Design review of a minibinder against a bacterial ubiquitin-like domain-containing protein

Target sequence: MSDNVIKVRLKEPTGGTNRTVKISGGVPSSKLAPFLARQLKMNMTDEQGQPRSFKISVPDRRSGGRKHYILQPNESLGDAGVEEGDEIRLVMEHIPA

Starting binder, 86 residues: NNVLIIMGPFESPEENAYYFMKSALEIFDDKKIRKKYEKGIEKYRKEGRMVELALEFLNEIKDKVKDDEDLRISVEGMLEYLKENQ

Co-folded model of the target and the binder:
């Protein structure tokens, strides 16, 4: 299985340890992030009943991988050059009222 | 053995089912079940019946993966997804 599948380390918004995940690398982050959050059974709403927004951050190759940046909505892990073993992060945002 | 599988959302439930099955069979530690499902994948894909095969597989293994948190989450998540998109 080589197409559209990569094995990465996932850091959850609340977790301190990374999980190894086999994940689709060709899916736009705007679809992947909420899909991932739902699969992980994260609360899709905040305390006030407002929807939460989830995004994915990946290593920024321009900084040698020490910094992360949040993927653009149409950007996939593959588009960002994410490699096997890289750390990606699921980032939780509150939608302003 | 501690690998979470998140496949999708691709454009179709058939694609999600296909890539999930391929990934799960690489990981799942049961030769009998792997052999049972591995040979049929390409046939079911060709016939447009991957969701059918994936549901059969997922239901067969859901109680067998209860002690592997990552696989349990993966299996339960794909079951929910496929049920919602039948």
């Amino acid at each position: 299985m080589s197409d559209n599948v990569i094995k990465v380390r996932l850091k959850e918004p609340t977790g301190g340890t990374n999980r190894t995940v086999k994940i689709s690398g060709g899916v736009p982050s705007s679809k992947l992030a909420p899909f991932l959050a739902r699969q992980l059974k994260m609360n899709m709403t905040d305390e006030q009943g407002q929807p939460r927004s989830f995004k994915i951050s990946v290593p920024d190759r321009r900084s040698g991988g020490r910094k992360h940046y949040i993927l653009q909505p149409n950007e996939s892990l593959g588009d960002a050059g994410v490699e096997e073993g890289d750390e990606i992060r699921l980032v939780m945002e509150h939608i302003p009222a | 053995n501690n690998v979470l599988i998140i496949m999708g959302p691709f454009e179709s439930p058939e694609e999600n089912a296909y890539y999930f099955m391929k990934s799960a069979l690489e990981i799942f530690d049961d030769k009998k079940i792997r052999k049972k499902y591995e040979k049929g994948i390409e046939k079911y894909r060709k016939e447009g019946r991957m969701v059918e095969l994936a549901l059969e597989f997922l239901n067969e293994i859901k109680d067998k993966v209860k002690d592997d948190e990552d696989l349990r989450i993966s299996v339960e998540g794909m079951l929910e997804y496929l049920k919602e998109n039948q």

The site on the target comprises a strand running from R19 to S24, a loop bearing V27, a helix that presents F35, L36 and Q39, and nearby residues including K41 and the N-terminus. The binder's first strand pairs with the target strand through backbone hydrogen bonds from L4 and I6. The following loop reaches toward target V27 and F35, while the binder's first and fourth helices supply flanking contacts. All structures and effects on binding described here are computed predictions, not laboratory measurements.

Round 1. With M to A at position 7 and E to K at position 15, binding probably improves. In the binder's loop, M7 lies against target V5, K22 and I23, whereas alanine only grazes the surface. On the first helix, E15 has no steady partner, but lysine forms a salt bridge with target D3. Binder F10 and Y19 also gain contacts with D3. The new charge pair is a plausible cause, though neither change is tested alone. Both carry forward.

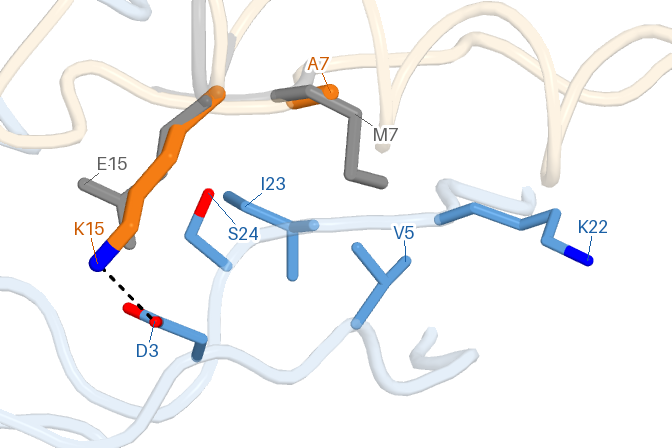
Positions 7 (M to A) and 15 (E to K) near target D3, V5 and K22, with old side chains gray, new ones orange and target residues blue. In every panel, a dashed line is a polar contact in that particular model; the text goes by what most predictions agree on, which may be fewer bonds.

Round 2. D to Y at position 70 and G to T at position 77 are together predicted to be strongly affinity-reducing. On the fourth helix, tyrosine rests against target R19 but cannot keep the aspartate's salt bridge. Threonine presses on target Q39, which glycine only brushes. Binder I6 and G8 lose their hydrogen bonds to target S24, suggesting that one or both larger side chains unseat the strand.

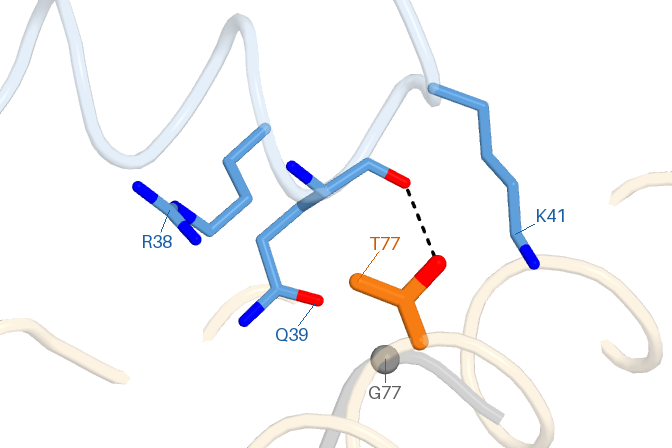
G to T at position 77, with target R38, Q39 and K41.

Round 3. The prediction places L to V at position 4, with E to Y at position 26, far below the running best. Valine keeps the strand's bonds to target T20 and K22, but trades leucine's hydrophobic contacts with target V21 and L40 for one with R19. Tyrosine gives up the salt bridge to target K22 and finds no replacement. Either loss could matter.

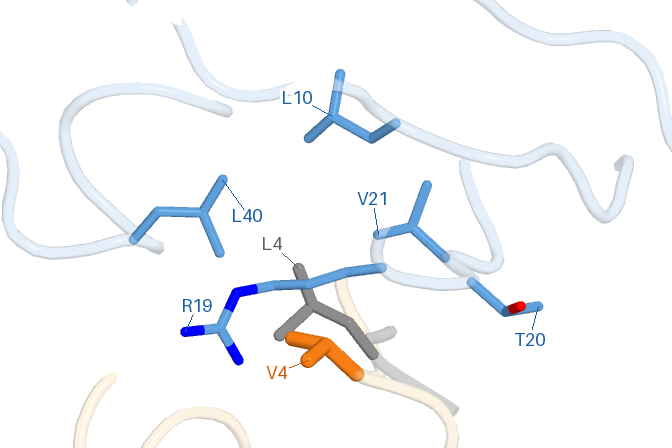
L to V at position 4, with target R19, T20, V21 and L40.

Round 4. In this model, L to F at position 4 and Y to K at position 81 appear to leave the binder much worse at binding. Before the changes, L4 contacts target V21 and L40, and Y81 lies against target F35. Afterward the model cannot place the binder reliably. Crowding at the strand or loss of aromatic packing on the helix are possible explanations.

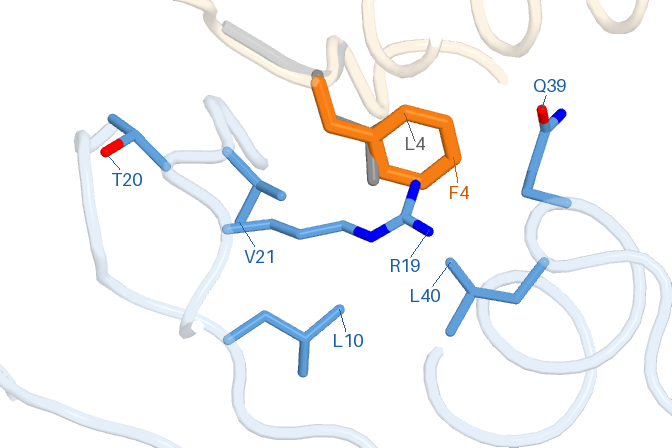
L to F at position 4, with target V21, Q39 and L40.

Round 5. The model suggests that G to W at position 8 and F to H at position 10 leave affinity far lower than before. The backbone of G8 normally bonds to target S24, and F10 covers target D3, S24 and V27. The variant has no dependable bound structure. Tryptophan may not fit where glycine sits, but this round cannot separate the two changes.

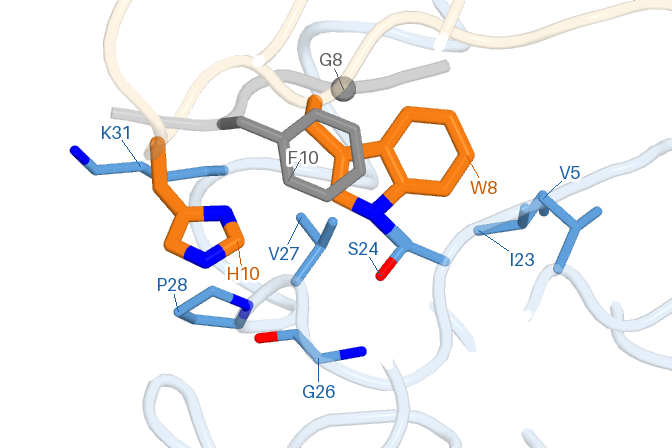
Positions 8 (G to W) and 10 (F to H), with target S24, G26 and V27.

Round 6. P to V at position 9 merits a look, because it is predicted to impair binding severely. Valine keeps proline's contacts with target V27, L32 and F35, missing only K31. Yet binder I6 and G8 lose their bonds to target S24, and I6 leaves target V21. Proline's ring restricts the backbone, so it probably holds the loop in a shape that supports strand pairing.

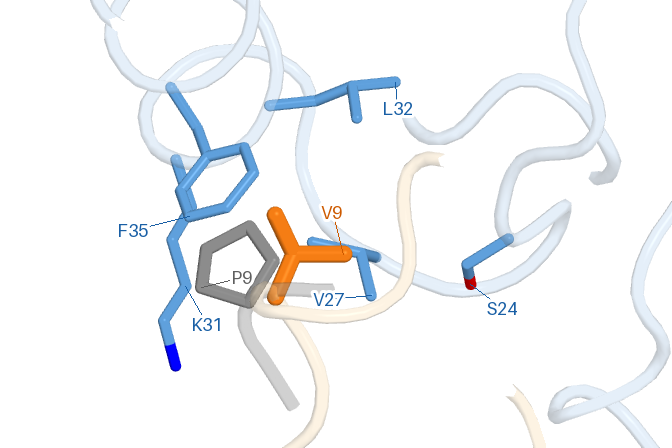
P to V at position 9, with target V27, K31, L32 and F35.

Round 7. With A to E at position 7, binding probably deteriorates sharply. Glutamate reaches target V5 and K22, but forms no salt bridge with the lysine. Meanwhile binder I6 loses its bond to target S24, F10 leaves target V27, and K15 no longer rests on target D3. A charge beside the hydrophobic V5 may cost more than the added contact returns.

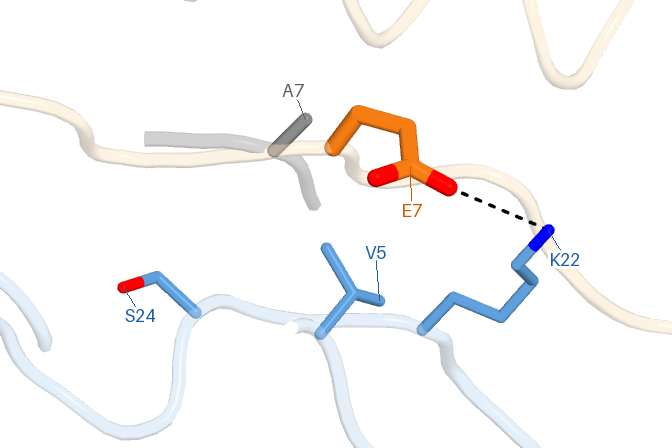
A to E at position 7, with target V5, K22 and S24.

Round 8. I to V at position 6 and E to K at position 26 are computed to be strongly affinity-reducing. I6 bridges the target's strand and helix, touching V21, I23, F35, L36 and Q39, while E26 pairs with target K22. No reliable placement emerges for the variant. Valine could underfill the groove, and lysine would put like charges together.

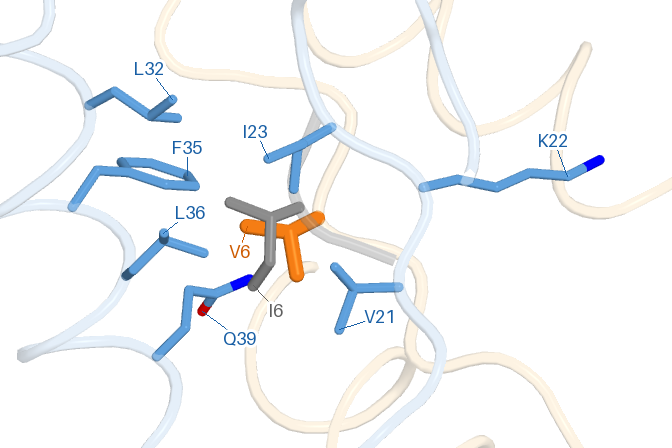
I to V at position 6, with target V21, I23, F35 and L36.

Round 9. The model puts A to R at position 7, with S to E at position 23, far below the running best. Both original side chains are small and sit by target K22, with A7 making only light contact. The variant's bound arrangement is too uncertain to read. Two larger, charged residues may be hard to accommodate here, though their separate effects are unknown.

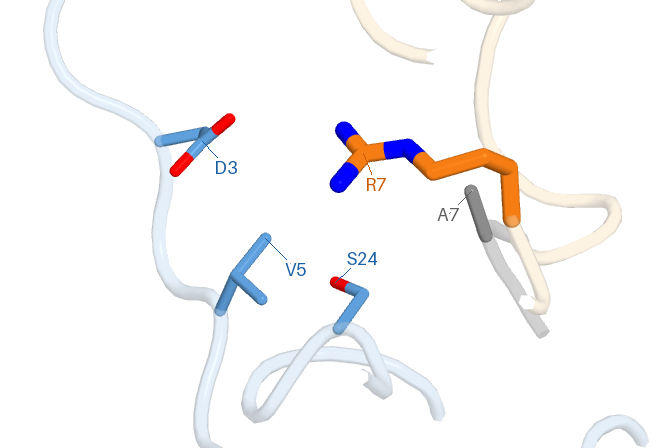
A to R at position 7, with target D3, V5 and S24.

Round 10. In this model, I to L at position 6 and E to F at position 80 appear to make the binder worse at binding. Leucine retains target I23, L36 and Q39, but loses V21, F35 and the backbone bond to S24. Phenylalanine abandons the salt bridge to target K41, and binder Y81 comes off target F35. Since leucine and isoleucine are equal in size, the groove may be sensitive to branching, although position 80 could contribute.

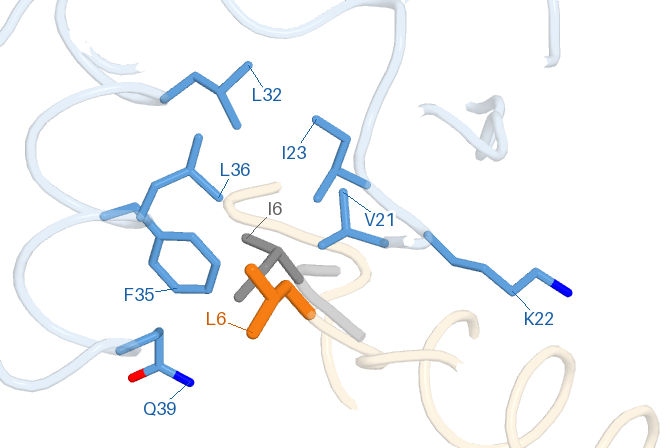
I to L at position 6, with target V21, I23, F35 and L36.

Round 11. The model suggests that V to D at position 3 and E to W at position 11 leave affinity much lower. V3 lies along target T20, V21 and K22 just ahead of the binder's strand, whereas E11 scarcely reaches target M1. The variant cannot be positioned with confidence. Aspartate removes a nonpolar contact and favors strands poorly, but the bulky tryptophan may also be responsible.

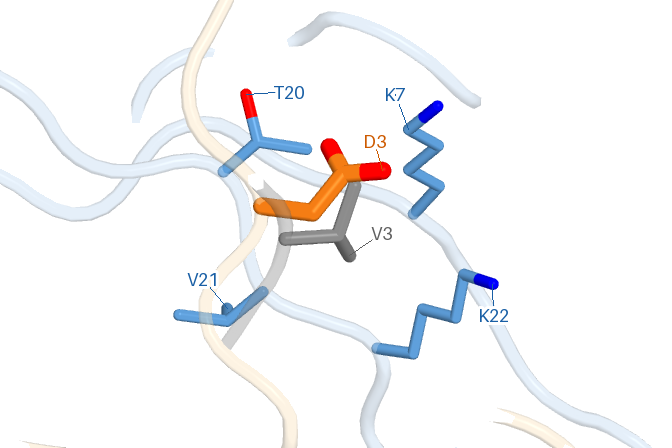
V to D at position 3, with target T20, V21 and K22.

Round 12. N to S at position 16 merits a look, because it is predicted to improve binding. Neither residue at this first-helix position touches the target steadily, and the only contact difference is that binder P9 leaves target L32. The contacts do not explain the gain. S16 joins A7 and K15 in the running best.

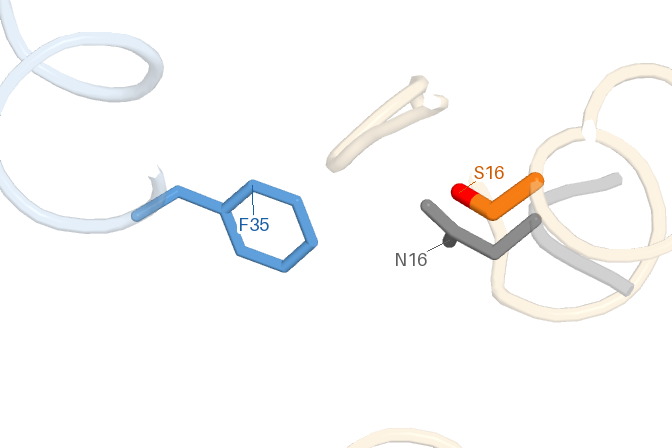
N to S at position 16, with target F35.

Round 13. With F to G at position 10 and Y to N at position 19, binding probably deteriorates greatly. Glycine gives up the ring's coverage of target S24 and hardly reaches V27. Asparagine keeps tyrosine's contact with target V5 and bonds to the backbone of target D3. Binder G8 loses its bond to S24, and E80 its salt bridge to target K41. Removing both rings may leave this edge of the interface undersupported.

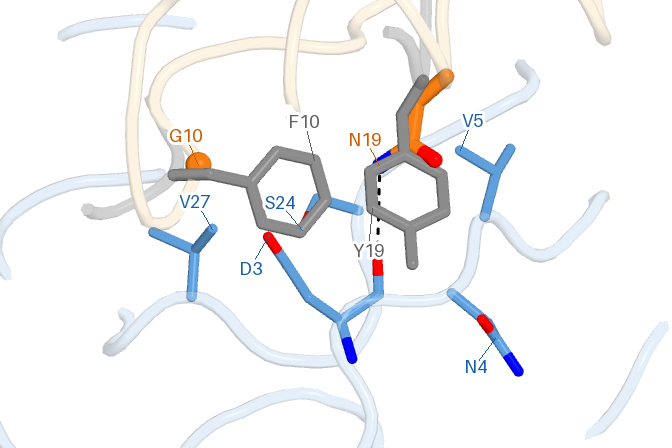
Positions 10 (F to G) and 19 (Y to N), with target D3, V5, S24 and V27.

Round 14. I to V at position 6 and P to V at position 9 are predicted to be strongly affinity-reducing. Of isoleucine's hydrophobic partners on the target, V6 keeps only I23, and its bonds to target S24 disappear. V9 still touches target F35 but misses K31. New backbone bonds from binder I5 and A7 to target Q39 suggest a shifted strand. The proline change is already costly alone in round 6, so V6's share is unclear.

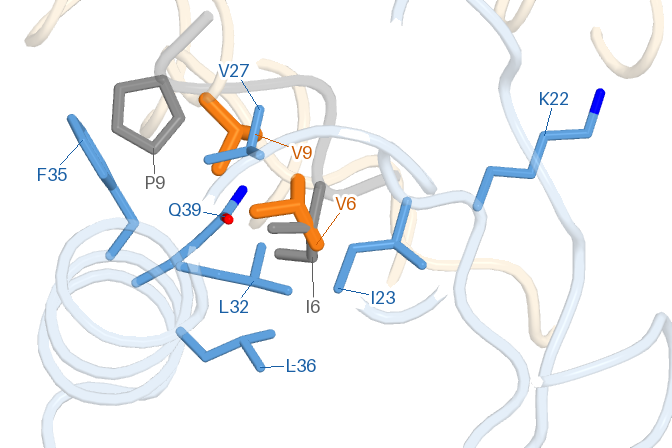
Positions 6 (I to V) and 9 (P to V), with target I23, V27, F35 and Q39.

Round 15. The prediction places Y to M at position 19 about level with the running best. Methionine preserves tyrosine's packing against target D3 and V5 and adds N4, while binder S23 gains a backbone hydrogen bond with target K22. A long nonpolar side chain can apparently substitute for the ring. With no clear gain, tyrosine stays.

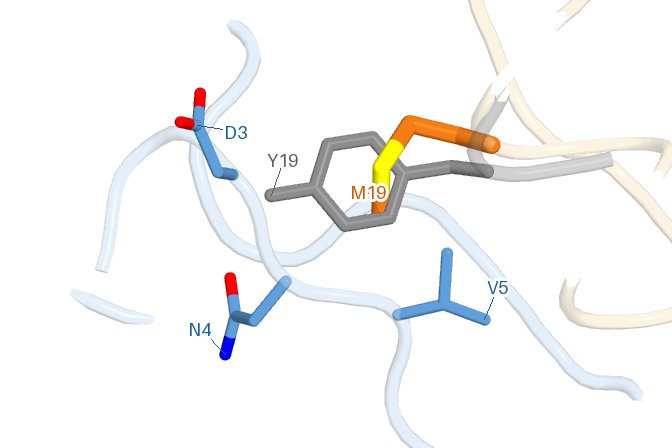
Y to M at position 19, with target D3, N4 and V5.

Round 16. In this model, Y to S at position 19 appears to leave the binder far worse at binding. Serine loses target D3 and only skims V5. Farther away, binder I6 leaves target V21 and E80 parts from target K41. Taken with the methionine and asparagine variants, this suggests that position 19 needs enough bulk to cover the target's N-terminal segment.

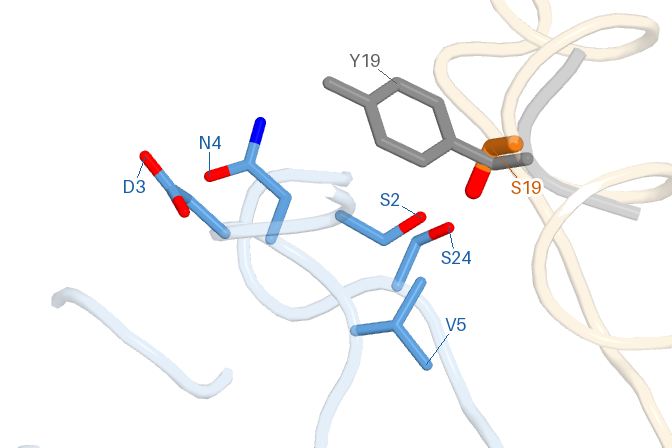
Y to S at position 19, with target D3, N4 and V5.

Round 17. The model suggests that L to F at position 4 and S to I at position 23 leave affinity far lower. Phenylalanine keeps the backbone bond to target T20, but loses the one to K22 and the packing on V21. Isoleucine adds target V5 to serine's contact with K22, while binder I6 loses its bonds to target S24. Both variants containing F4 fare badly, which casts suspicion on the ring without isolating it.

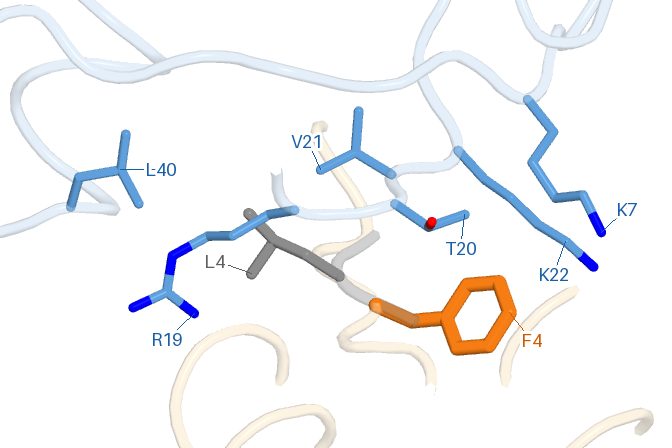
L to F at position 4, with target T20, V21, K22 and L40.

Round 18. A to I at position 7 and F to H at position 10 merit a look, because together they are predicted to improve binding. Isoleucine turns alanine's glancing contacts into packing on the hydrophobic target residues V5 and I23. Histidine keeps a ring against target S24 and V27 and adds a hydrogen bond to S24. Binder I6 loses one bond to S24 but keeps its backbone pairing. Either change could drive the gain, and both carry forward. Histidine's presence here makes W8 the likelier problem in round 5.

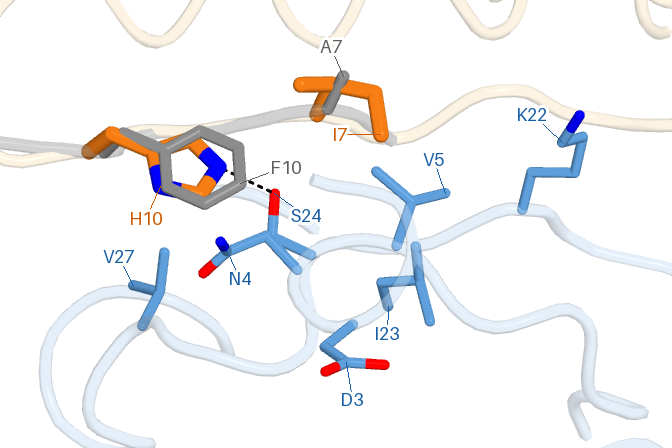
Positions 7 (A to I) and 10 (F to H), with target V5, I23, S24 and V27.

Round 19. With G to L at position 40 and E to Q at position 80, binding probably remains about the same. Position 40, on the binder's second helix, has no steady target contact in either form. Neutral glutamine loses E80's salt bridges to target R38 and K41, and binder E84 also parts from R38. These charge pairs seem to contribute little, unless leucine offsets their loss. Neither change is kept.

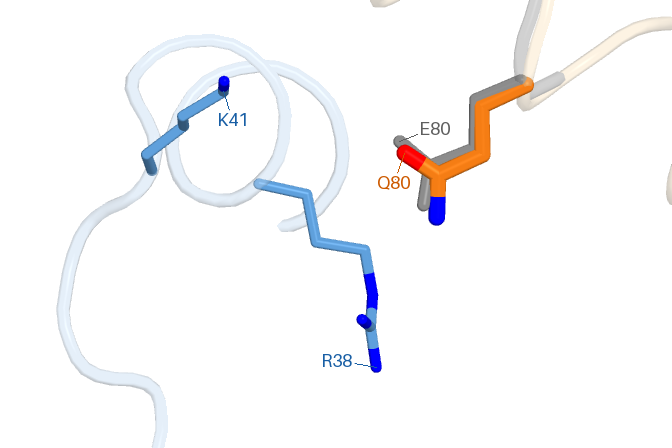
E to Q at position 80, with target R38 and K41.

The best design overall comes from round 18 and differs from the start by I7, H10, K15 and S16. Its modelled interface is confident, and it is predicted to bind far better than the starting binder.

Final binder: NNVLIIIGPHESPEKSAYYFMKSALEIFDDKKIRKKYEKGIEKYRKEGRMVELALEFLNEIKDKVKDDEDLRISVEGMLEYLKENQ

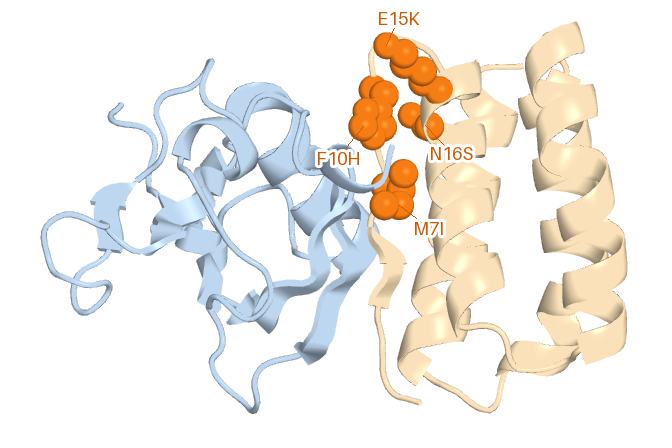
The final complex, with the target pale blue, the binder pale orange and side chains that differ from the start as orange spheres.

The predictions favor a binder that pairs its strand with target T20, K22 and S24, with L4 against target V21 and I6 filling the groove lined by target V21, I23, F35 and L36. In the binder's loop, they favor an uncharged, hydrophobic residue at position 7, glycine at 8, proline at 9 and a ring at 10, where histidine can also bond to target S24. Position 19 needs a large side chain such as tyrosine or methionine. S16 helps for reasons the contacts leave open. K15 arrives with a predicted gain, although its salt bridge to target D3 is not among the final contacts.

Around this core, the predictions support keeping binder V3, a small residue at 23, G77, Y81 against target F35, and acidic residues at 26 and 70 facing target K22 and R19, though all of that evidence comes from paired changes. The salt bridges from positions 80 and 84 look more dispensable. The changes to avoid are charge at 7, valine at 9, a short side chain at 19 and, less certainly, bulk at 8 or a different shape at 4 or 6. Loss of the backbone bonds to target S24 is a recurring sign of weaker predicted binding, even when a new side chain adds contacts of its own.